Residue replacements in a minibinder against a helix-turn-helix DNA binding protein

The target was a helix-turn-helix DNA binding protein, or possibly one domain of it.

Target sequence: MMRALTVRQPYAWQIINQGKDIENRTRNIAGKYRGPVAIHAALKADEAALARLPMHAPGWVTAPRVFDYGVILGVVDLVEVHQSAPFCCGSDWGELLWGGYHLVLANPRPIPLNTQPRCRGALGLWTPSADILARLQAVA

Starting binder sequence: RTRKELERLKRKLDRAEERMEEARERLAAGAADGADDAELRRGRELVLSSEGQYEELKAFYERERRQ

Predicted starting complex, target first:
């Protein structure tokens, strides 16, 4: 059954649109789960990160002026989980956090803006309602 | 360790420093805006944690660079 992960902006957008392939967490919130994960944009943003976007995102996709909140932006595959350590992986998105974990994400599949499901988030790796899951099957 | 691995480690050290600076700035802003005691406590804890993470990574990086 597909799981979901609630992520603050701009990180949620970056996962779907800017190649962010690591979600950094202090605990292994996924356990043994591997497979599709819906990326849900939290209602609260990381305001400091938003303020730095024009200066720190020279990248391949220009960030929007206004982000979406409280909706599922897209789906990724959770392909691996490992502890954060020096040289643990080759990703620039992985933070080196003492005792922390990297959730490795691949194959981002964005949902068109006009069809993004609106829903509440939850802590950790949560399971969307049946109604939301039915809507996500078209893009999974 | 290869040159590419050390360069990536240096970038992670730089990001840890940025996180530490962001935590310090957020705490200062919260104090100025009248954040409650619980929020200020969480902010101070985040500053201390990020400082520890930065200092340990800096020490590790310097040891690796010298080898």
């Amino acid at each position: 059954m597909m799981r979901a992960l609630t992520v603050r902006q701009p990180y949620a957008w970056q996962i779907i649109n800017q190649g962010k392939d690591i979600e950094n967490r202090t605990r292994n919130i996924a356990g043994k789960y591997r497979g599709p994960v819906a990326i849900h944009a939290a209602l609260k943003a990381d305001e400091a990160a938003l303020a730095r976007l024009p200066m720190h995102a020279p990248g391949w996709v220009t960030a929007p002026r206004v982000f979406d909140y409280g909706v599922i932006l897209g789906v990724v595959d959770l392909v691996e989980v490992h502890q954060s350590a020096p040289f643990c992986c080759g990703s620039d998105w992985g933070e080196l956090l003492w005792g922390g974990y990297h959730l490795v994400l691949a194959n981002p599949r964005p949902i068109p803006l006009n069809t993004q499901p609106r829903c509440r988030g939850a802590l950790g790796l949560w399971t969307p309602s049946a109604d939301i899951l039915a809507r996500l099957q078209a893009v999974a | 360790r290869t040159r590419k691995e050390l360069e990536r480690l240096k970038r992670k050290l730089d990001r840890a420093e940025e996180r530490m600076e962001e935590a310090r700035e957020r705490l200062a802003a919260g104090a100025a805006d009248g954040a409650d005691d619980a929020e200020l406590r969480r902010g101070r804890e985040l500053v201390l944690s990020s400082e520890g993470q930065y200092e340990e990574l800096k020490a590790f990086y310097e040891r690796e660079r010298r080898q």

All structures and effects described here were computed, not measured by experiment.

Bearing Glu5→Tyr and Gln53→Ile, the first mutant was predicted to bind less strongly than its parent, the starting binder. Glu5, in the binder's first helix, had rested against target Phe87. Gln53, in the second helix, had lain against target Leu97 and Trp98 and hydrogen-bonded to the Trp98 backbone. An isoleucine side chain cannot make that bond, but the mutant could not be placed reliably on the target, so the cause stayed open.

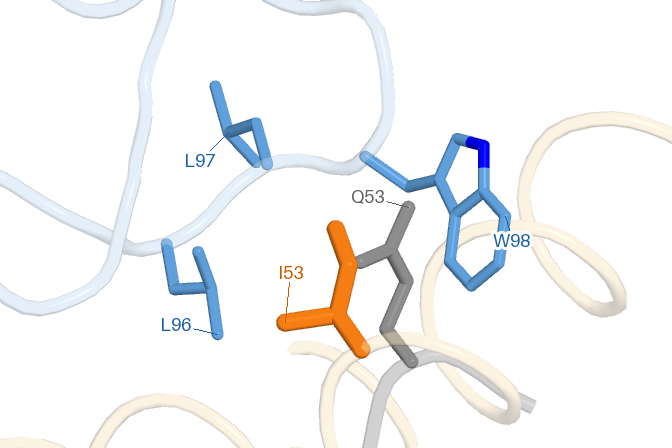
Gln53→Ile beside target Leu96, Leu97 and Trp98, with the old side chain in gray, the new one in orange and the target's residues in blue. Throughout, dashed lines are the polar contacts of just the one model drawn; the text counts only contacts that most of the models share.

Compared with the parent, the binder carrying Leu9→Thr and Gln53→Phe showed a loss of predicted affinity. Its position on the target was uncertain. Threonine may have offered target Phe87 less nonpolar surface than Leu9 had, while phenylalanine lacked the amide of Gln53.

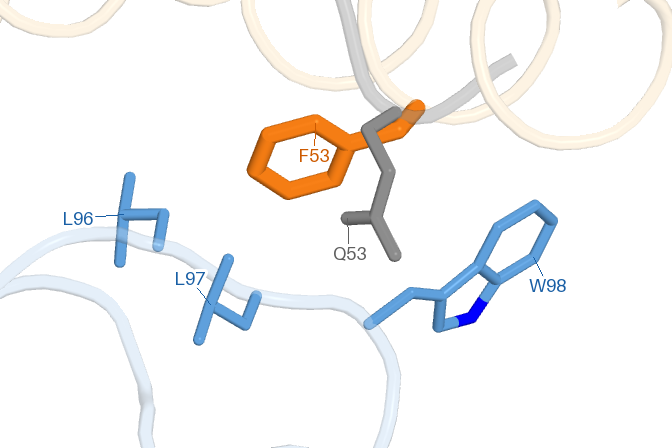
Gln53→Phe next to target Leu96, Leu97 and Trp98.

With Leu57→Val and Phe60→Leu, the modelled complex seemed more loosely bound and had no well-defined arrangement. In the parent's second helix, Leu57 had touched target Leu96, and Phe60 had covered target Pro86 and Phe87. Both new side chains were smaller, and losing an aromatic ring beside the target's proline and phenylalanine may have mattered.

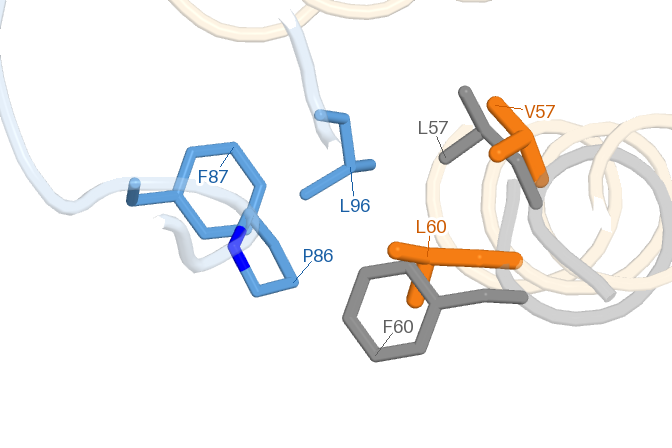
Leu57→Val and Phe60→Leu with target Pro86, Phe87 and Leu96.

The mutant bearing Arg1→Glu and Gln53→Leu was expected to bind less strongly than the parent. Arg1, at the binder's tip, had leaned on target Phe87. Leucine kept roughly the size of Gln53 but not its ability to hydrogen-bond. Without a dependable model of the complex, the loss could not be traced to either site.

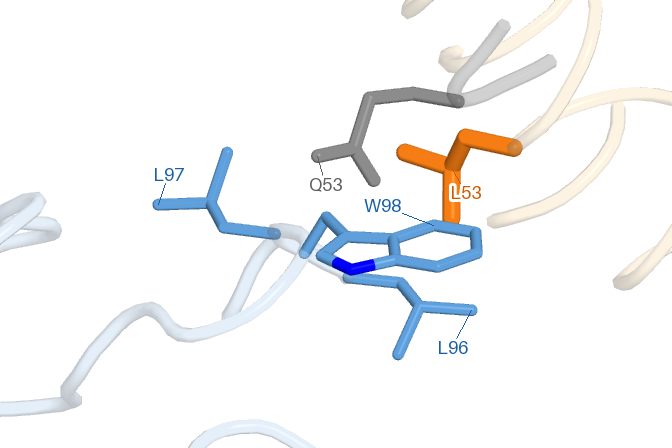
Gln53→Leu near target Leu96, Leu97 and Trp98.

Relative to the parent, the binder carrying Arg19→Tyr and Gln53→Glu lost computed affinity, and no clear binding mode emerged. Tyrosine removed the charge with which Arg19, in the first helix, had formed a salt bridge to target Glu95. Glutamate resembles Gln53 in shape, but when charged it cannot donate a hydrogen bond, which may have hurt at the backbone of target Trp98.

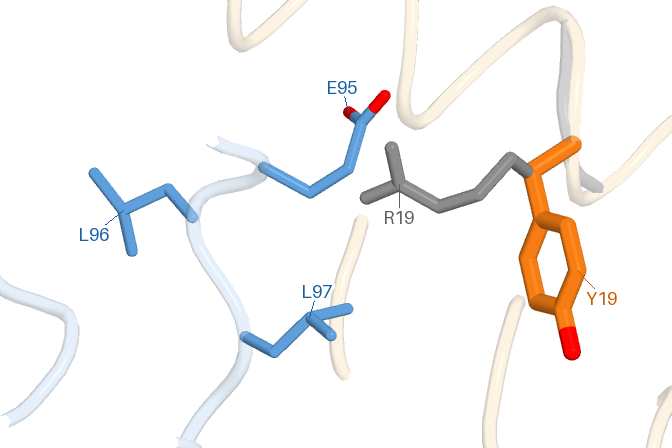
Arg19→Tyr, with the mutant laid onto the parent's pose, beside target Glu95, Leu96 and Leu97.

With Arg1→Gln and Arg15→Asn, the complex was predicted to be looser, and its geometry was unresolved. Binder Arg1 had touched target Phe87, and Arg15 had paired with target Glu95. A short, neutral asparagine could not keep that salt bridge, and giving up positive charge plausibly suited this acidic target loop poorly.

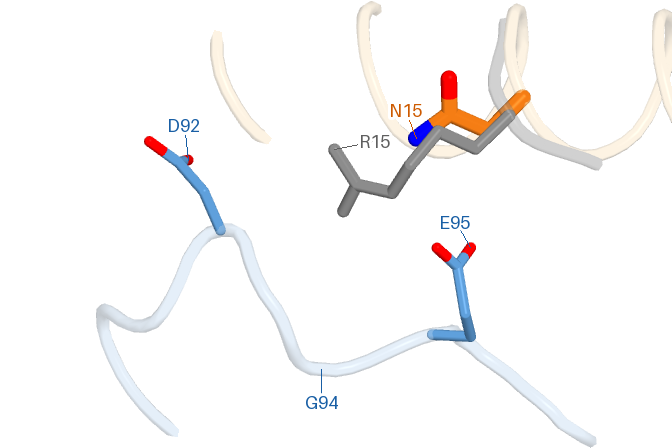
Arg15→Asn with target Asp92, Gly94 and Glu95.

Bearing Arg19→Lys and Leu40→Arg, the binder was predicted to bind more strongly, and it became the parent. Lys19 kept the salt bridge to target Glu95, though without the arginine's close packing. Binder position 40, in the second helix, had no consistent contact before or after, while binder Glu22 newly touched target Ala48. These small differences did not clearly explain the gain.

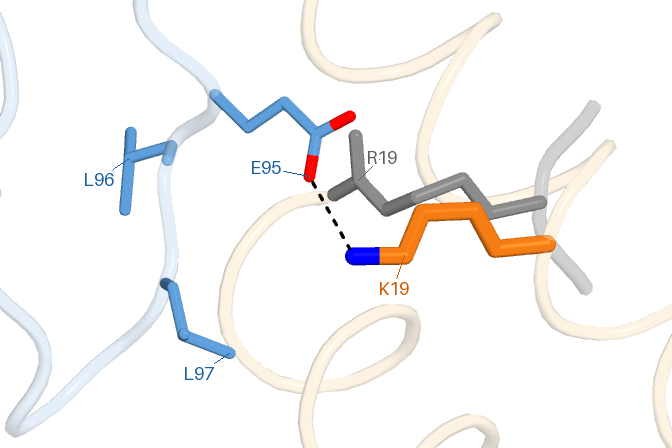
Arg19→Lys beside target Glu95, Leu96 and Leu97.

Against this new parent, the mutant carrying Arg8→Glu and Lys19→Glu showed a large loss of predicted affinity. Binder Arg8 had lain against target Gly90, bonded to its backbone and paired with target Asp92, while Lys19 had paired with target Glu95. The mutant could not be positioned with any certainty, but reversing both charges probably turned attraction into repulsion.

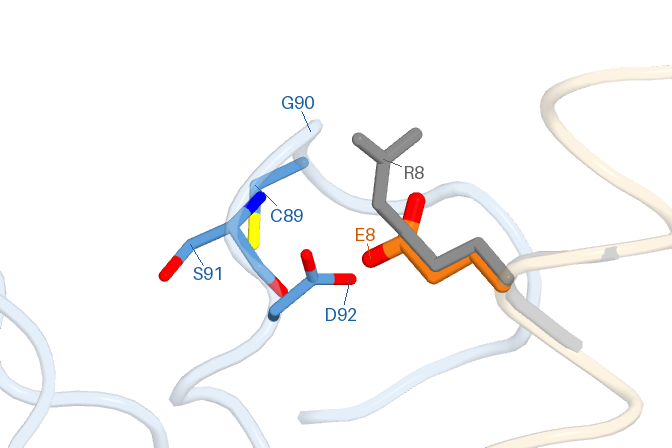
Binder Arg8→Glu, with the mutant laid onto the parent's pose, near target Cys89, Gly90, Ser91 and Asp92.

With Leu57→Phe and Phe60→Tyr, the modelled complex seemed about as tightly bound, and the parent was kept. Phe57 reached beyond target Leu96 to Pro86, Leu97 and Trp98, and Tyr60 preserved the ring contact with target Pro86 and Phe87. Binder Leu9 also met target Leu96, and binder Lys12 settled against target Gly94. Aromatic side chains were thus accommodated, but the wider contact brought no evident benefit.

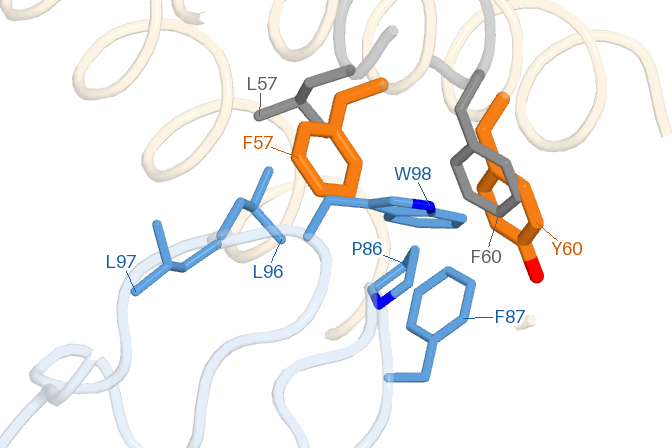
Leu57→Phe and Phe60→Tyr among target Pro86, Phe87, Leu96, Leu97 and Trp98.

The binder bearing Ser50→Asn and Leu57→Ala was computed to bind more strongly, and both replacements were carried forward. Neither serine nor asparagine at binder position 50 engaged the target steadily at this stage. Ala57 only grazed target Leu96 and Trp98, where leucine had sat against Leu96. A smaller side chain may have let the helices settle differently, but the contacts themselves did not account for the gain.

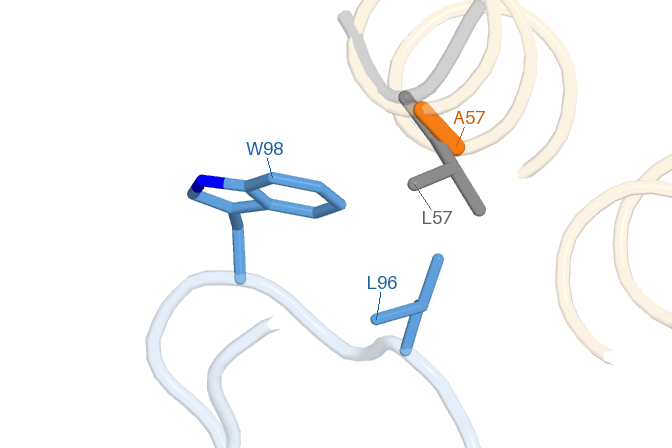
Leu57→Ala next to target Leu96 and Trp98.

In comparison with that parent, the mutant carrying Leu9→Val and Glu18→Asp showed a steep drop in predicted affinity and gave no trustworthy bound structure. Binder Leu9 had by now nestled among target Pro86, Phe87 and Leu96, and Glu18 had formed a close salt bridge with Arg52 on a target helix. Each replacement kept the chemical class but shortened the side chain, suggesting that reach mattered at one or both sites.

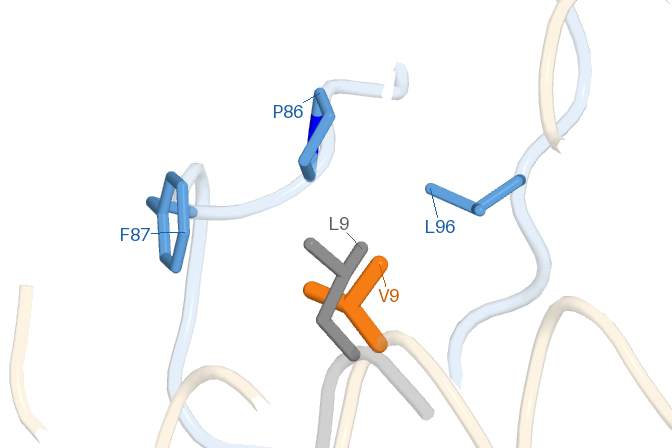
Leu9→Val with target Pro86, Phe87 and Leu96.

With Lys12→Arg and Lys19→Arg, the computed complex seemed far more loosely bound, and its arrangement was doubtful. Binder Lys12 had hydrogen-bonded to the backbone of target Ser91 and Gly94 and lain along Leu96, while Lys19 had paired with target Glu95. Arginine at 19 had made that same bridge in the starting binder, so a poor fit of the broader guanidinium group at 12 was a plausible cause. However, the mutant also undid part of an earlier favorable pair.

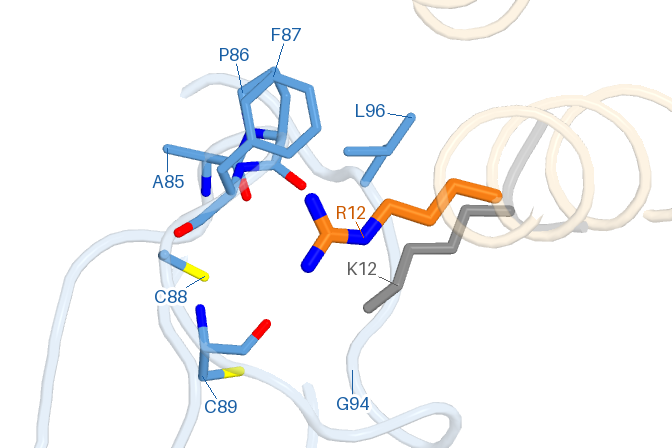
Lys12→Arg, with the mutant laid onto the parent's pose, beside target Ala85 to Cys89, Gly94 and Leu96.

Bearing Gln53→Ile and Glu56→Met, the binder was expected to bind less strongly than the parent. Ile53 touched target Leu96 as well as Leu97 and Trp98 but lost the hydrogen bond to the Trp98 backbone. Met56 lay against Trp98 as glutamate had, and binder Glu22 parted from target Ala48. The extra nonpolar contact apparently did not make up for these losses.

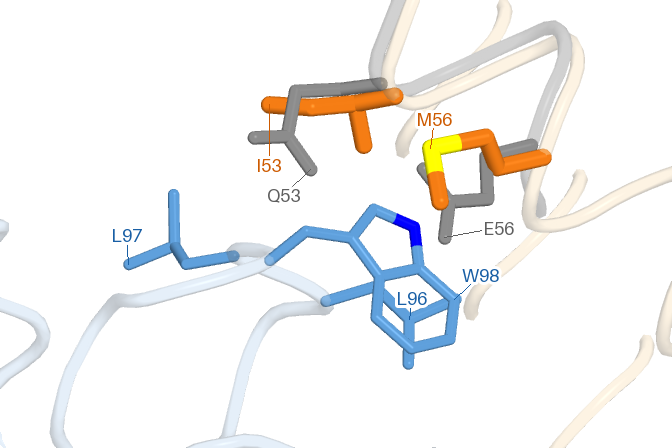
Gln53→Ile and Glu56→Met near target Leu96, Leu97 and Trp98.

Compared with the parent, the binder carrying Gly43→Glu and Arg44→Tyr showed a large gain in predicted affinity and took its place. Neither original residue, both in the second helix, had held a lasting contact. Tyr44 made none either, and Glu43 sat near target Glu95, whose charge it shared. The binder shifted on the target, however. Its Leu13 met target Leu96, and its loop residues Asp36 and Asp37 gained salt bridges to target Lys44 and Arg8, respectively. In exchange, binder Leu9 left target Pro86, binder Gln53 left target Leu97, and binder Glu18 lost its bridge to target Arg52. The benefit probably came through this repositioning, perhaps helped by replacing a flexible glycine within a helix, though neither replacement was tried alone.

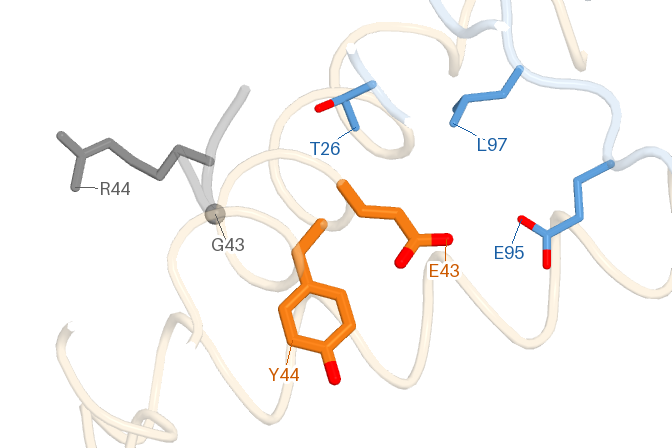
Gly43→Glu and Arg44→Tyr, with the old binder laid onto the new pose, near target Thr26, Glu95 and Leu97.

With Glu5→Ser and Lys12→Tyr, the complex was predicted to be much looser than that of the new parent, and the binder found no convincing placement. Serine shortened a side chain that had rested on target Phe87. Tyrosine put a bulky, neutral ring where lysine had bonded to the backbone of target Ser91 and Gly94, again suggesting, without proving, that this site needed lysine.

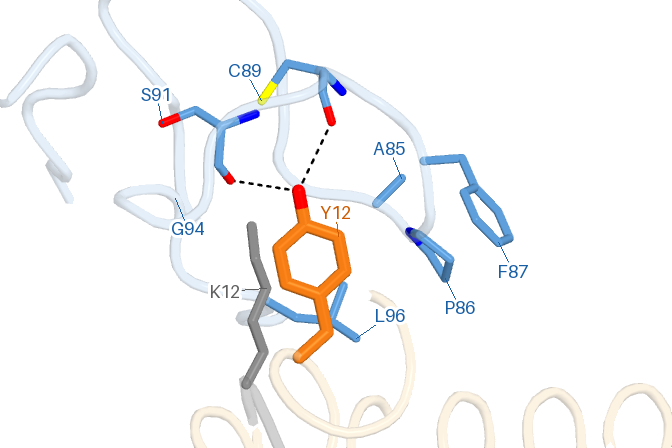
Lys12→Tyr among target Ala85, Pro86, Phe87, Cys89, Ser91, Gly94 and Leu96.

The mutant bearing Arg1→Glu and Arg8→Leu was computed to bind with about unchanged strength, and the parent was retained. Glu1 gave up the contact with target Phe87. Leu8 lay against target Gly90 and Asp92 without the arginine's hydrogen bond or salt bridge, and binder Asp37 lost a bridge to target Lys44. Binder Arg15 may have compensated, since it left the like-charged target Arg52 and bonded to both the backbone and the carboxylate of target Asp92.

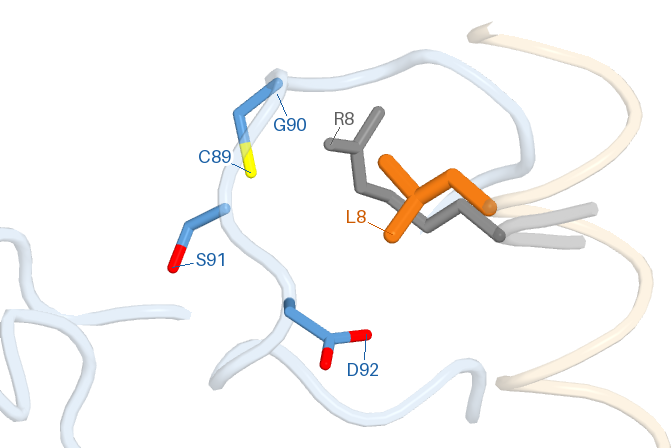
Binder Arg8→Leu beside target Cys89, Gly90, Ser91 and Asp92.

The best design overall carried Arg19→Lys, Leu40→Arg, Gly43→Glu, Arg44→Tyr, Ser50→Asn and Leu57→Ala. It was predicted to bind far more strongly than the starting binder, and its interface was modelled with confidence.

Final binder sequence: RTRKELERLKRKLDRAEEKMEEARERLAAGAADGADDAERRREYELVLSNEGQYEEAKAFYERERRQ

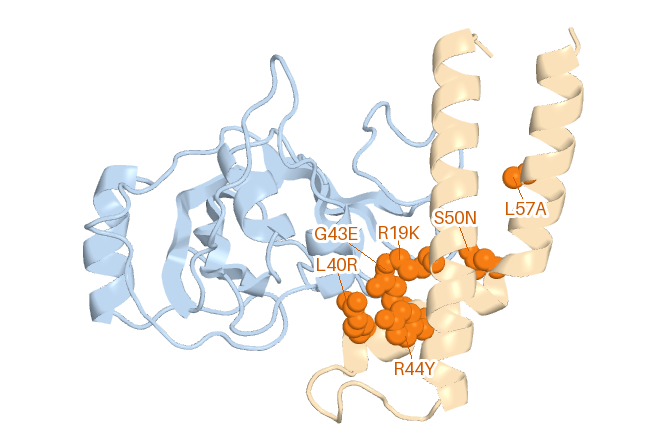
The whole final complex, with the target in pale blue, the binder in pale orange and the side chains that differ from the start as orange spheres.

Taken together, the predictions favored a binder that followed the target loop from Pro86 to Gly99 with both charged and nonpolar side chains. On the first helix, this meant lysine at 12 for the backbone of target Ser91 and Gly94, lysine at 19 for target Glu95, and arginines near target Asp92, supplied by positions 8 and 11, although 15 seemed able to stand in for 8. Leucines at 9 and 13 and an aromatic ring at 60 covered target Phe87 and Leu96. On the second helix, Leu46 and Val47 lay against target Leu97, while Asn50, Gln53 and Tyr54 gathered around target Trp98. In the final model it was Asn50, rather than Gln53, that bonded to the Trp98 backbone, and Tyr54 bonded to that of Leu96.

The favored pose also reached beyond this loop. Acidic binder residues at 36 and 37 faced target Lys44 and Arg8, binder Arg40 paired with target Asp46, and binder Glu39 and Arg42 hydrogen-bonded to target Thr26. Alanine at 57 and the Glu43 and Tyr44 pair belonged to favored binders despite making little helpful contact themselves.

Because replacements always came in pairs, the warnings for individual positions remained inferences. The predictions disfavored binders with acidic residues at 8 and 19, bulkier residues at 12, shorter side chains at 9, leucine in place of the ring at 60, or a hydrophobic or acidic residue in place of Gln53. They gave no sign that adding hydrophobic contact was enough in itself.